The surface that this antibody Fv covers on its target, a DUF6841 domain-containing protein from Rhodospirillales, spans a helix near the amino terminus, several strands and a charged loop. Both the structures and the binding outcomes described here are computational predictions, not measurements.

The target sequence is: MADEMTAEKAGAFFHTYSEAFAAYDLDRVMDHHDHPLTVVTAAGPQVFPEREQARAFLGAQMEAYRRLGMAWPVPAAAITVAYNHDLVRAEVRWILRSRDGEGIAGWTTIYLLRRAETGWKLAIVVSPEEPQALAALGTPGPASPAV

The starting Fv is: VH: QVQLQESGPGLVKPSETLSLTCTVSGGSIISSDYYWGWIRQPPGKGLEWIGSIDSKGQTNYNPSLKSRVTISVDTSKNQFSLKMNSMTAADTAVYYCAREDEEYNPKGIPYFDKHIIYWGQGTLVTVSS VL: QSALTQPPSVSGAPGQRVAISCTGSSAYVGPGNFVHWYQQLPRTAPKLLIYGRKKRASGVPDRFSGSQSGTSASLVITGLQPEDEADYFCQSDDSWFQILVFGTGTKVTVL

Folding the sequences together gives this model.
Amino acid sequence: MADEMTAEKAGAFFHTYSEAFAAYDLDRVMDHHDHPLTVVTAAGPQVFPEREQARAFLGAQMEAYRRLGMAWPVPAAAITVAYNHDLVRAEVRWILRSRDGEGIAGWTTIYLLRRAETGWKLAIVVSPEEPQALAALGTPGPASPAV
Amino acid sequence: QVQLQESGPGLVKPSETLSLTCTVSGGSIISSDYYWGWIRQPPGKGLEWIGSIDSKGQTNYNPSLKSRVTISVDTSKNQFSLKMNSMTAADTAVYYCAREDEEYNPKGIPYFDKHIIYWGQGTLVTVSS
Amino acid sequence: QSALTQPPSVSGAPGQRVAISCTGSSAYVGPGNFVHWYQQLPRTAPKLLIYGRKKRASGVPDRFSGSQSGTSASLVITGLQPEDEADYFCQSDDSWFQILVFGTGTKVTVL
Repeated sequence: MADEMTAEKAGAFFHTYSEAFAAYDLDRVMDHHDHPLTVVTAAGPQVFPEREQARAFLGAQMEAYRRLGMAWPVPAAAITVAYNHDLVRAEVRWILRSRDGEGIAGWTTIYLLRRAETGWKLAIVVSPEEPQALAALGTPGPASPAV
Repeated sequence: QVQLQESGPGLVKPSETLSLTCTVSGGSIISSDYYWGWIRQPPGKGLEWIGSIDSKGQTNYNPSLKSRVTISVDTSKNQFSLKMNSMTAADTAVYYCAREDEEYNPKGIPYFDKHIIYWGQGTLVTVSS
Repeated sequence: QSALTQPPSVSGAPGQRVAISCTGSSAYVGPGNFVHWYQQLPRTAPKLLIYGRKKRASGVPDRFSGSQSGTSASLVITGLQPEDEADYFCQSDDSWFQILVFGTGTKVTVL
């Protein structure tokens, strides 16, 4: 029971993930991720075997948000599916807000969460919309992985 | 102007099911991107949100009430309804129906923060043996 | 399970300033949330007063103002009038569960 990823626990996970981005605290953001980390976009999958490789990617993503003036990413309207006690899929609608509360961007991201020894971790991130949305706003994020 | 009016019995016996209906006029339930909600207020106490339903039938409920609440829509009558099972004296309250509005910024990005401009007049429901 | 806490009562003389706080966890009152405020006169339905932290609803006098910082929101009434004697509720929501939460309520008494 204490080990189950309920909808309430998933919400708490993404709230603390949101707080880490809002603080621009790259180490706290990194702590939510598994290693290897896989990121999938329309350009294909990219695998980061260790924390330091993922740091450059997530850092670039964080800097794109900073250029947009993001103060808080709000996780909303989520769908969660538990496959078993160790594996959960989440679809999260993100709304990025400025310091004055205005919505500045939004997209849906799909996550696969895995139970690790130190807690739940993001193992796979699927970004169908974010790279194009960032590029259209003049703040392109990290380069998509090569095919 | 949008107007909302609650209807239903003012007296319910303990353990029975409350059934309330909200009639919407001056606007259409199915042609809007609004949520249609129920809020209650025990006499002399605060407001408690019960739940809401959108035009597609998707519901959201207060977790403390979820096990005994059903909200539904009847698009042919432009109405939405509340059913609450297993009523007790603690459920005695004024029941309001409401339209939940979501604010959008100039770029059309929703805020997901809802507020309520249109409230029904409220109907007192007493649970008495 | 009150996610939003308000003082039970505040009071002031006509013409004075009163402030009503609304506090909660960062999940309900924080940079990612908008807090709204309602006035409820005796035996009437609540009426939207302030939405989106600081925007006044139609017809609301400019002596009512709202603000939000940290894990706290505030409603301020300046130039307090006898007709301002009412109950006041803050409201927020949880975007993850799409639920609405009201504060515990504050009775404003005009002395």

Numbering runs sequentially along each chain, and residues labelled neither VH nor VL belong to the target. VL CDR3 lies between the helix and the strand around Pro75, while VH CDR3 and VL CDR1 converge on Arg97 and its adjoining loop. Each mutant is made from, and compared with, the baseline, meaning the best design so far.

When isoleucine in place of VL Trp96 is introduced into the baseline, predicted binding declines sharply. The tryptophan packs against Ala10, Gly11, Phe14, Pro75, Ala78 and Val92 and hydrogen-bonds to the Ala7 backbone. The mutant has no reliable pose, plausibly because isoleucine is too small for this hydrophobic pocket and has no side-chain donor.

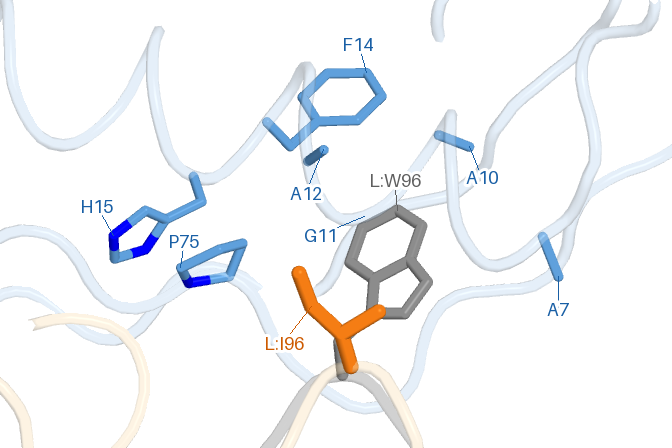
Isoleucine (orange) in place of VL Trp96 (gray), overlaid on the earlier pose near target Ala7, Phe14 and Pro75 (blue). Only one of the repeated predictions is pictured each time, with dashes for its possible hydrogen bonds; some don't hold up in repeat predictions, and the text doesn't count them.

Carrying phenylalanine in place of VL Trp96, the binder forms a predicted interaction far weaker than that of the baseline. Again the complex cannot be modelled with confidence. An aromatic ring alone seems insufficient, since phenylalanine lacks both the breadth of the indole and its NH group.

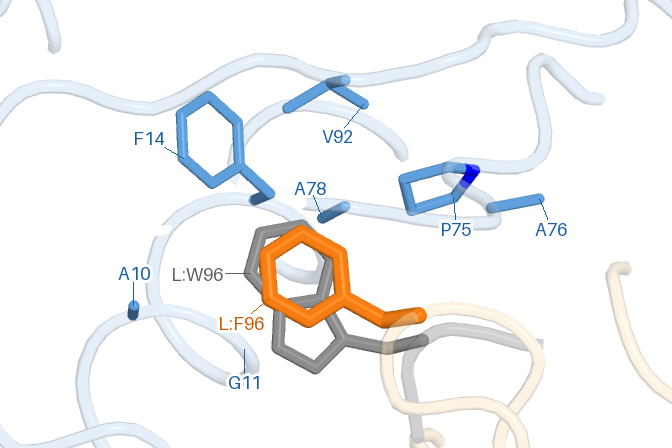
Phenylalanine in place of VL Trp96, near Phe14, Pro75 and Val92.

Relative to the baseline, tyrosine in place of both VH Asn105 and VL Phe97 makes the computed interaction much weaker. The asparagine hydrogen-bonds to the Gly103 backbone, and the phenylalanine rests on Ala7 and Glu8 of the helix. With no dependable pose, this mutant cannot show which swap is responsible.

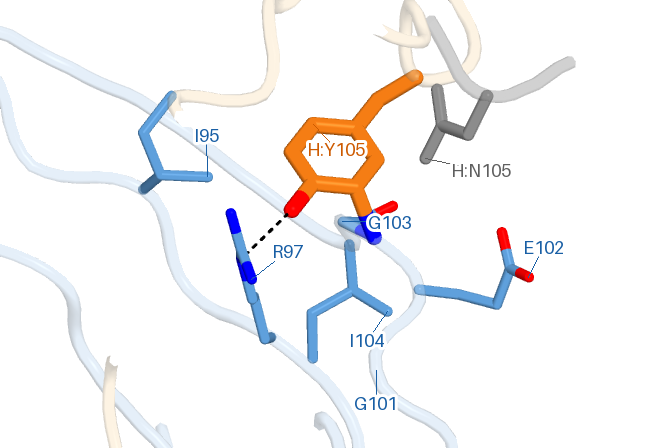
Tyrosine in place of VH Asn105, near Glu102, Gly103 and Ile104.

When introduced into this binder, glycine in place of VL Ser95 impairs predicted binding. The backbone hydrogen bond with Ala77 survives, but the bond to the Pro75 backbone and the packing on Ala76 disappear. VL Gln98 gains contact with Ala77, apparently too little to compensate for losing a small polar side chain that fastens the loop to the strand.

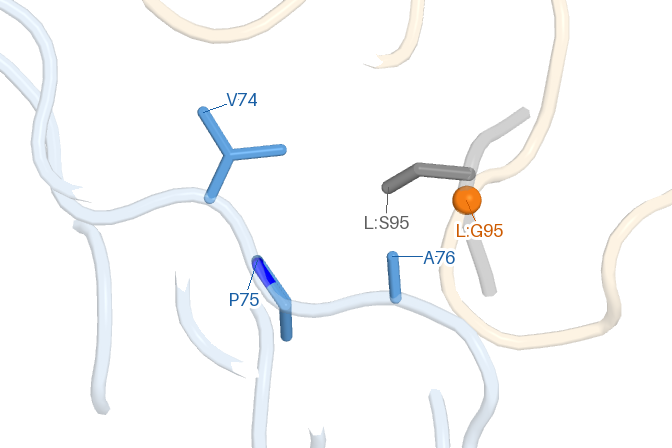
Glycine in place of VL Ser95, beside Pro75 and Ala76.

With isoleucine in place of VL Pro31 and proline in place of VL Trp96, modelled binding falls steeply. VL Pro31 normally lies against Trp72, but the mutant's placement is uncertain. Removing the indole from its pocket could suffice, given the earlier swaps there, although the isoleucine's share is unknown.

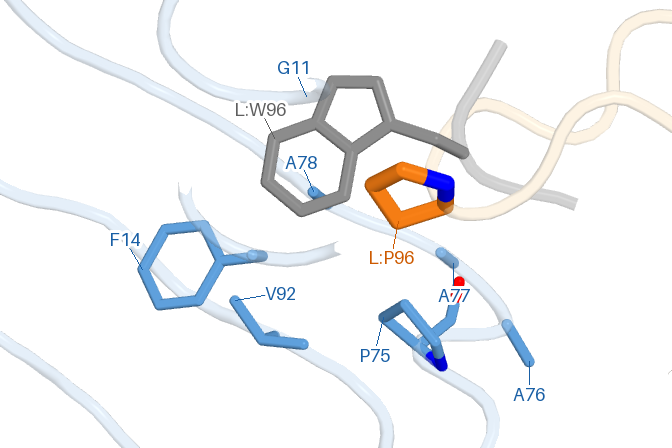
Proline in place of VL Trp96, near Phe14, Pro75 and Val92.

Bearing serine in place of VH Phe112, the binder is expected to engage the target more weakly than the baseline does. Packing on Ala76 and Ile95 gives way to a backbone hydrogen bond to Arg97. Meanwhile VH Tyr111 loses its hydrogen bonds to Arg97 and Glu102, and VH Ile109 leaves Gly103. The ring therefore seems both to cover nonpolar strand surface and to position the surrounding loop.

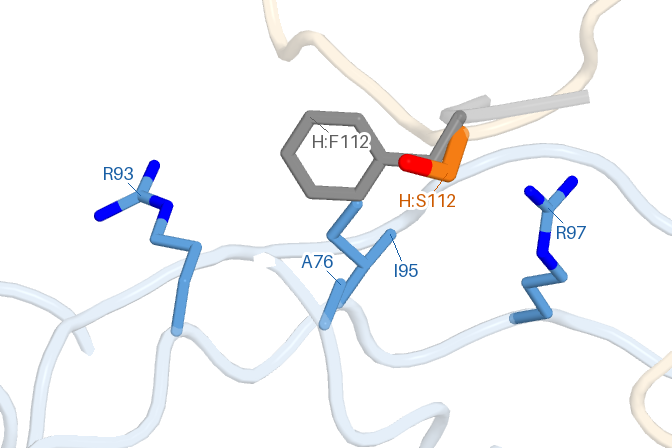
Serine in place of VH Phe112, near Ala76, Ile95 and Arg97.

Against the baseline, leucine in place of VL Phe34 together with glycine in place of VL Phe97 makes the predicted interaction far weaker. The first ring packs on Arg97 and Gly101, the second on the helix. No credible pose emerges, and the pairing leaves the cost of each swap unresolved.

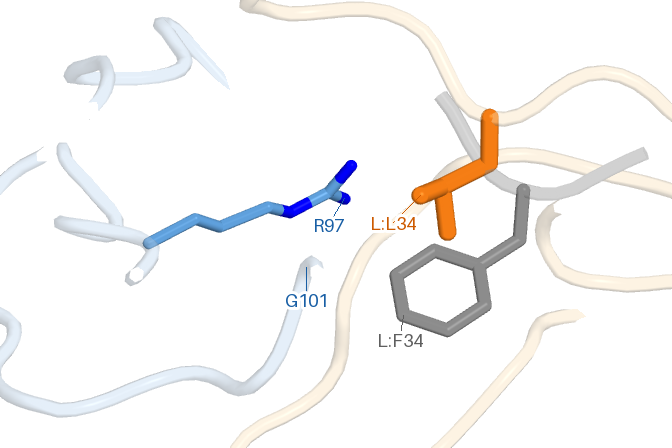
Leucine in place of VL Phe34, beside Arg97 and Gly101.

Introduced into this binder, threonine in place of VL Trp96 severely impairs computed binding. The pose is once more uncertain. Threonine can donate a hydrogen bond, but is probably too short to reach the Ala7 backbone or fill the space between helix and strands.

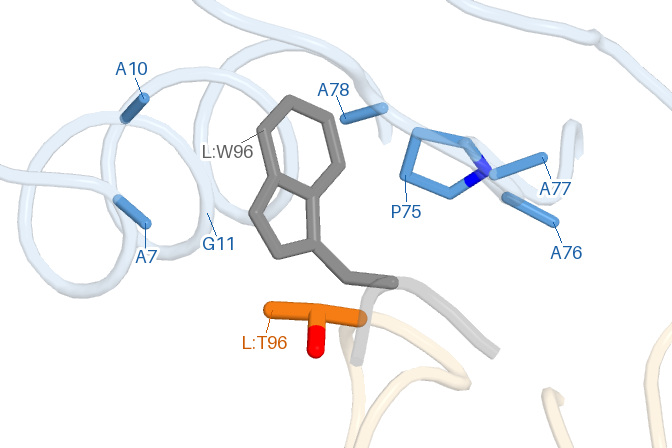
Threonine in place of VL Trp96, near Ala7, Gly11 and Pro75.

When aspartate in place of VH Ile109 enters the baseline, predicted binding holds roughly steady. Packing on Ile95, Gly103, Ile104 and Ala105 is exchanged for a salt bridge with Arg93. VH Tyr111 also loses its hydrogen bond to Glu102, while VL Gln98 meets Ala77. The new charge pair may offset the lost packing, but the swap is not retained.

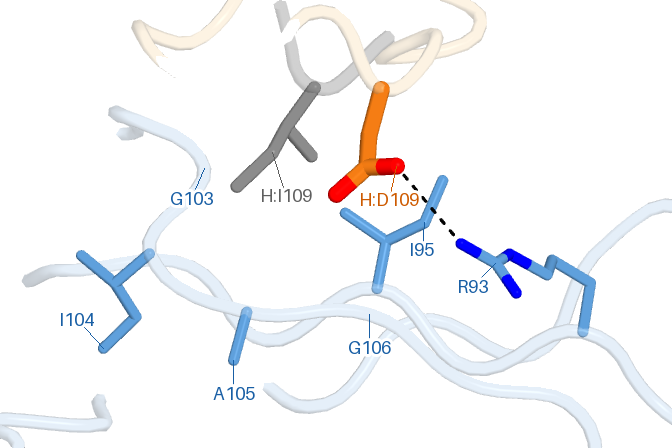
Aspartate in place of VH Ile109, near Arg93, Ile95 and Ala105.

Carrying glutamate in place of VH Asp113 and isoleucine in place of VL Phe97, the binder forms a weaker modelled interaction than the baseline. The aspartate makes a salt bridge with Arg97. A longer acid might misalign that pair, or a branched side chain might cover Ala7 and Glu8 poorly, but there is no trustworthy pose to decide between them.

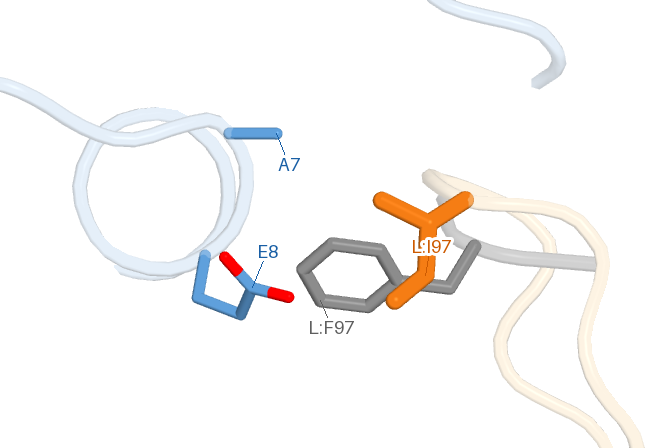
Isoleucine in place of VL Phe97, beside Ala7 and Glu8.

Relative to the baseline, tyrosine in place of VL Pro31 makes the predicted interaction neither appreciably stronger nor weaker. Tyrosine packs on Trp72 as proline does, and VL Gln98 again touches Ala77. Either ring seems adequate against this indole, and the baseline keeps its proline.

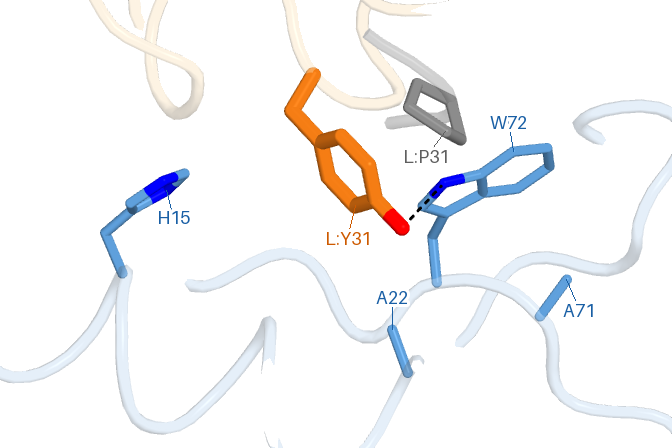
Tyrosine in place of VL Pro31, near His15 and Trp72, with the old binder overlaid on the new pose.

Introduced alone, tyrosine in place of VL Phe97 impairs predicted binding and leaves the pose in doubt. The added hydroxyl may be hard to accommodate against Ala7 and Glu8. The decline is smaller than when tyrosine also stands in place of VH Asn105, suggesting that the VH swap carries its own cost.

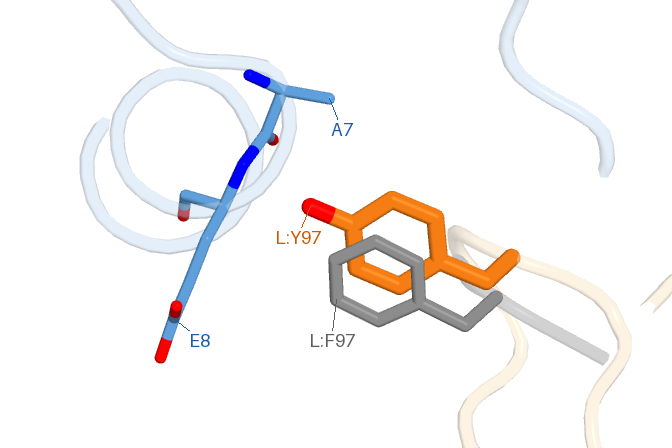
Tyrosine in place of VL Phe97, beside Ala7 and Glu8.

When leucine in place of VL Phe34 is introduced by itself, computed binding improves. Leucine preserves the packing on Arg97 and Gly101, while VL Lys55 gains a salt bridge with Glu102 and VL Gln98 contacts Ala77. The smaller side chain may let VL settle closer to the acidic loop. This result also implicates glycine in place of VL Phe97 in the earlier paired decline. The mutant becomes the baseline.

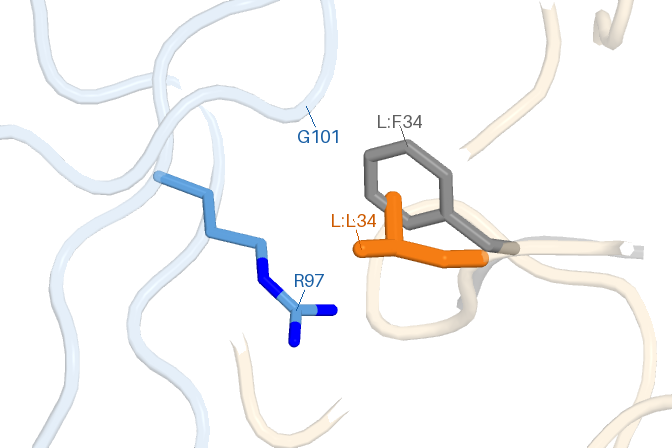
Leucine in place of VL Phe34, beside Arg97 and Gly101.

Carrying tryptophan in place of VH Tyr111 and serine in place of VL Leu100, the binder forms a predicted interaction stronger than that of the new baseline. The tyrosine's hydrogen bonds to Arg97 and Glu102 give way to tryptophan packing on Ile95, Gly103 and Ala105, and VH Ile109 gains contact with Gly106. Neither residue at VL position 100 touches the target consistently. Broader nonpolar burial is a plausible explanation, but neither swap is tested alone, and both are kept.

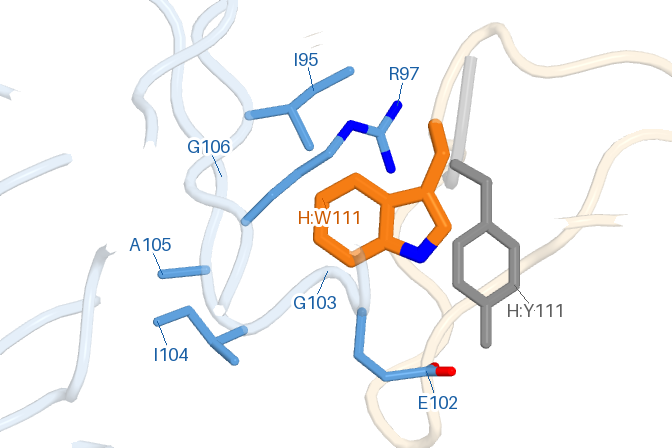
Tryptophan in place of VH Tyr111, near Ile95, Gly103 and Ala105.

The best design thus combines VL Leu34, VL Ser100 and VH Trp111. It is predicted to bind far better than the starting Fv, although its modelled interface is only moderately certain.

Its sequence is: VH: QVQLQESGPGLVKPSETLSLTCTVSGGSIISSDYYWGWIRQPPGKGLEWIGSIDSKGQTNYNPSLKSRVTISVDTSKNQFSLKMNSMTAADTAVYYCAREDEEYNPKGIPWFDKHIIYWGQGTLVTVSS VL: QSALTQPPSVSGAPGQRVAISCTGSSAYVGPGNLVHWYQQLPRTAPKLLIYGRKKRASGVPDRFSGSQSGTSASLVITGLQPEDEADYFCQSDDSWFQISVFGTGTKVTVL

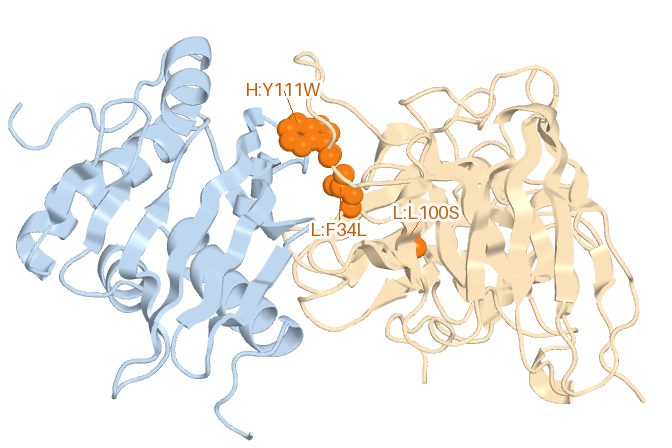
The final complex, with the target pale blue, the binder pale orange and side chains that differ from the start as orange spheres.

For this target, the predictions favor tryptophan at VL position 96 in the pocket between helix and strands, flanked by VL Ser95 bonding to the strand backbone and VL Phe97 lying on the helix. They favor large hydrophobic side chains over Ile95, namely VH Phe112 and probably VH Trp111, and leucine at VL position 34 against Arg97. Positive charge appears to suit the acidic loop, where VL Lys54 and Lys55 pair with Asp100 and Glu102 in the final model. There is latitude at VL position 31, which accepts proline or tyrosine, and at VH position 109, which accepts isoleucine or aspartate. They argue against shrinking VL Trp96, removing the VL Ser95 side chain, making VH Phe112 small and polar, or adding even a hydroxyl to VL Phe97.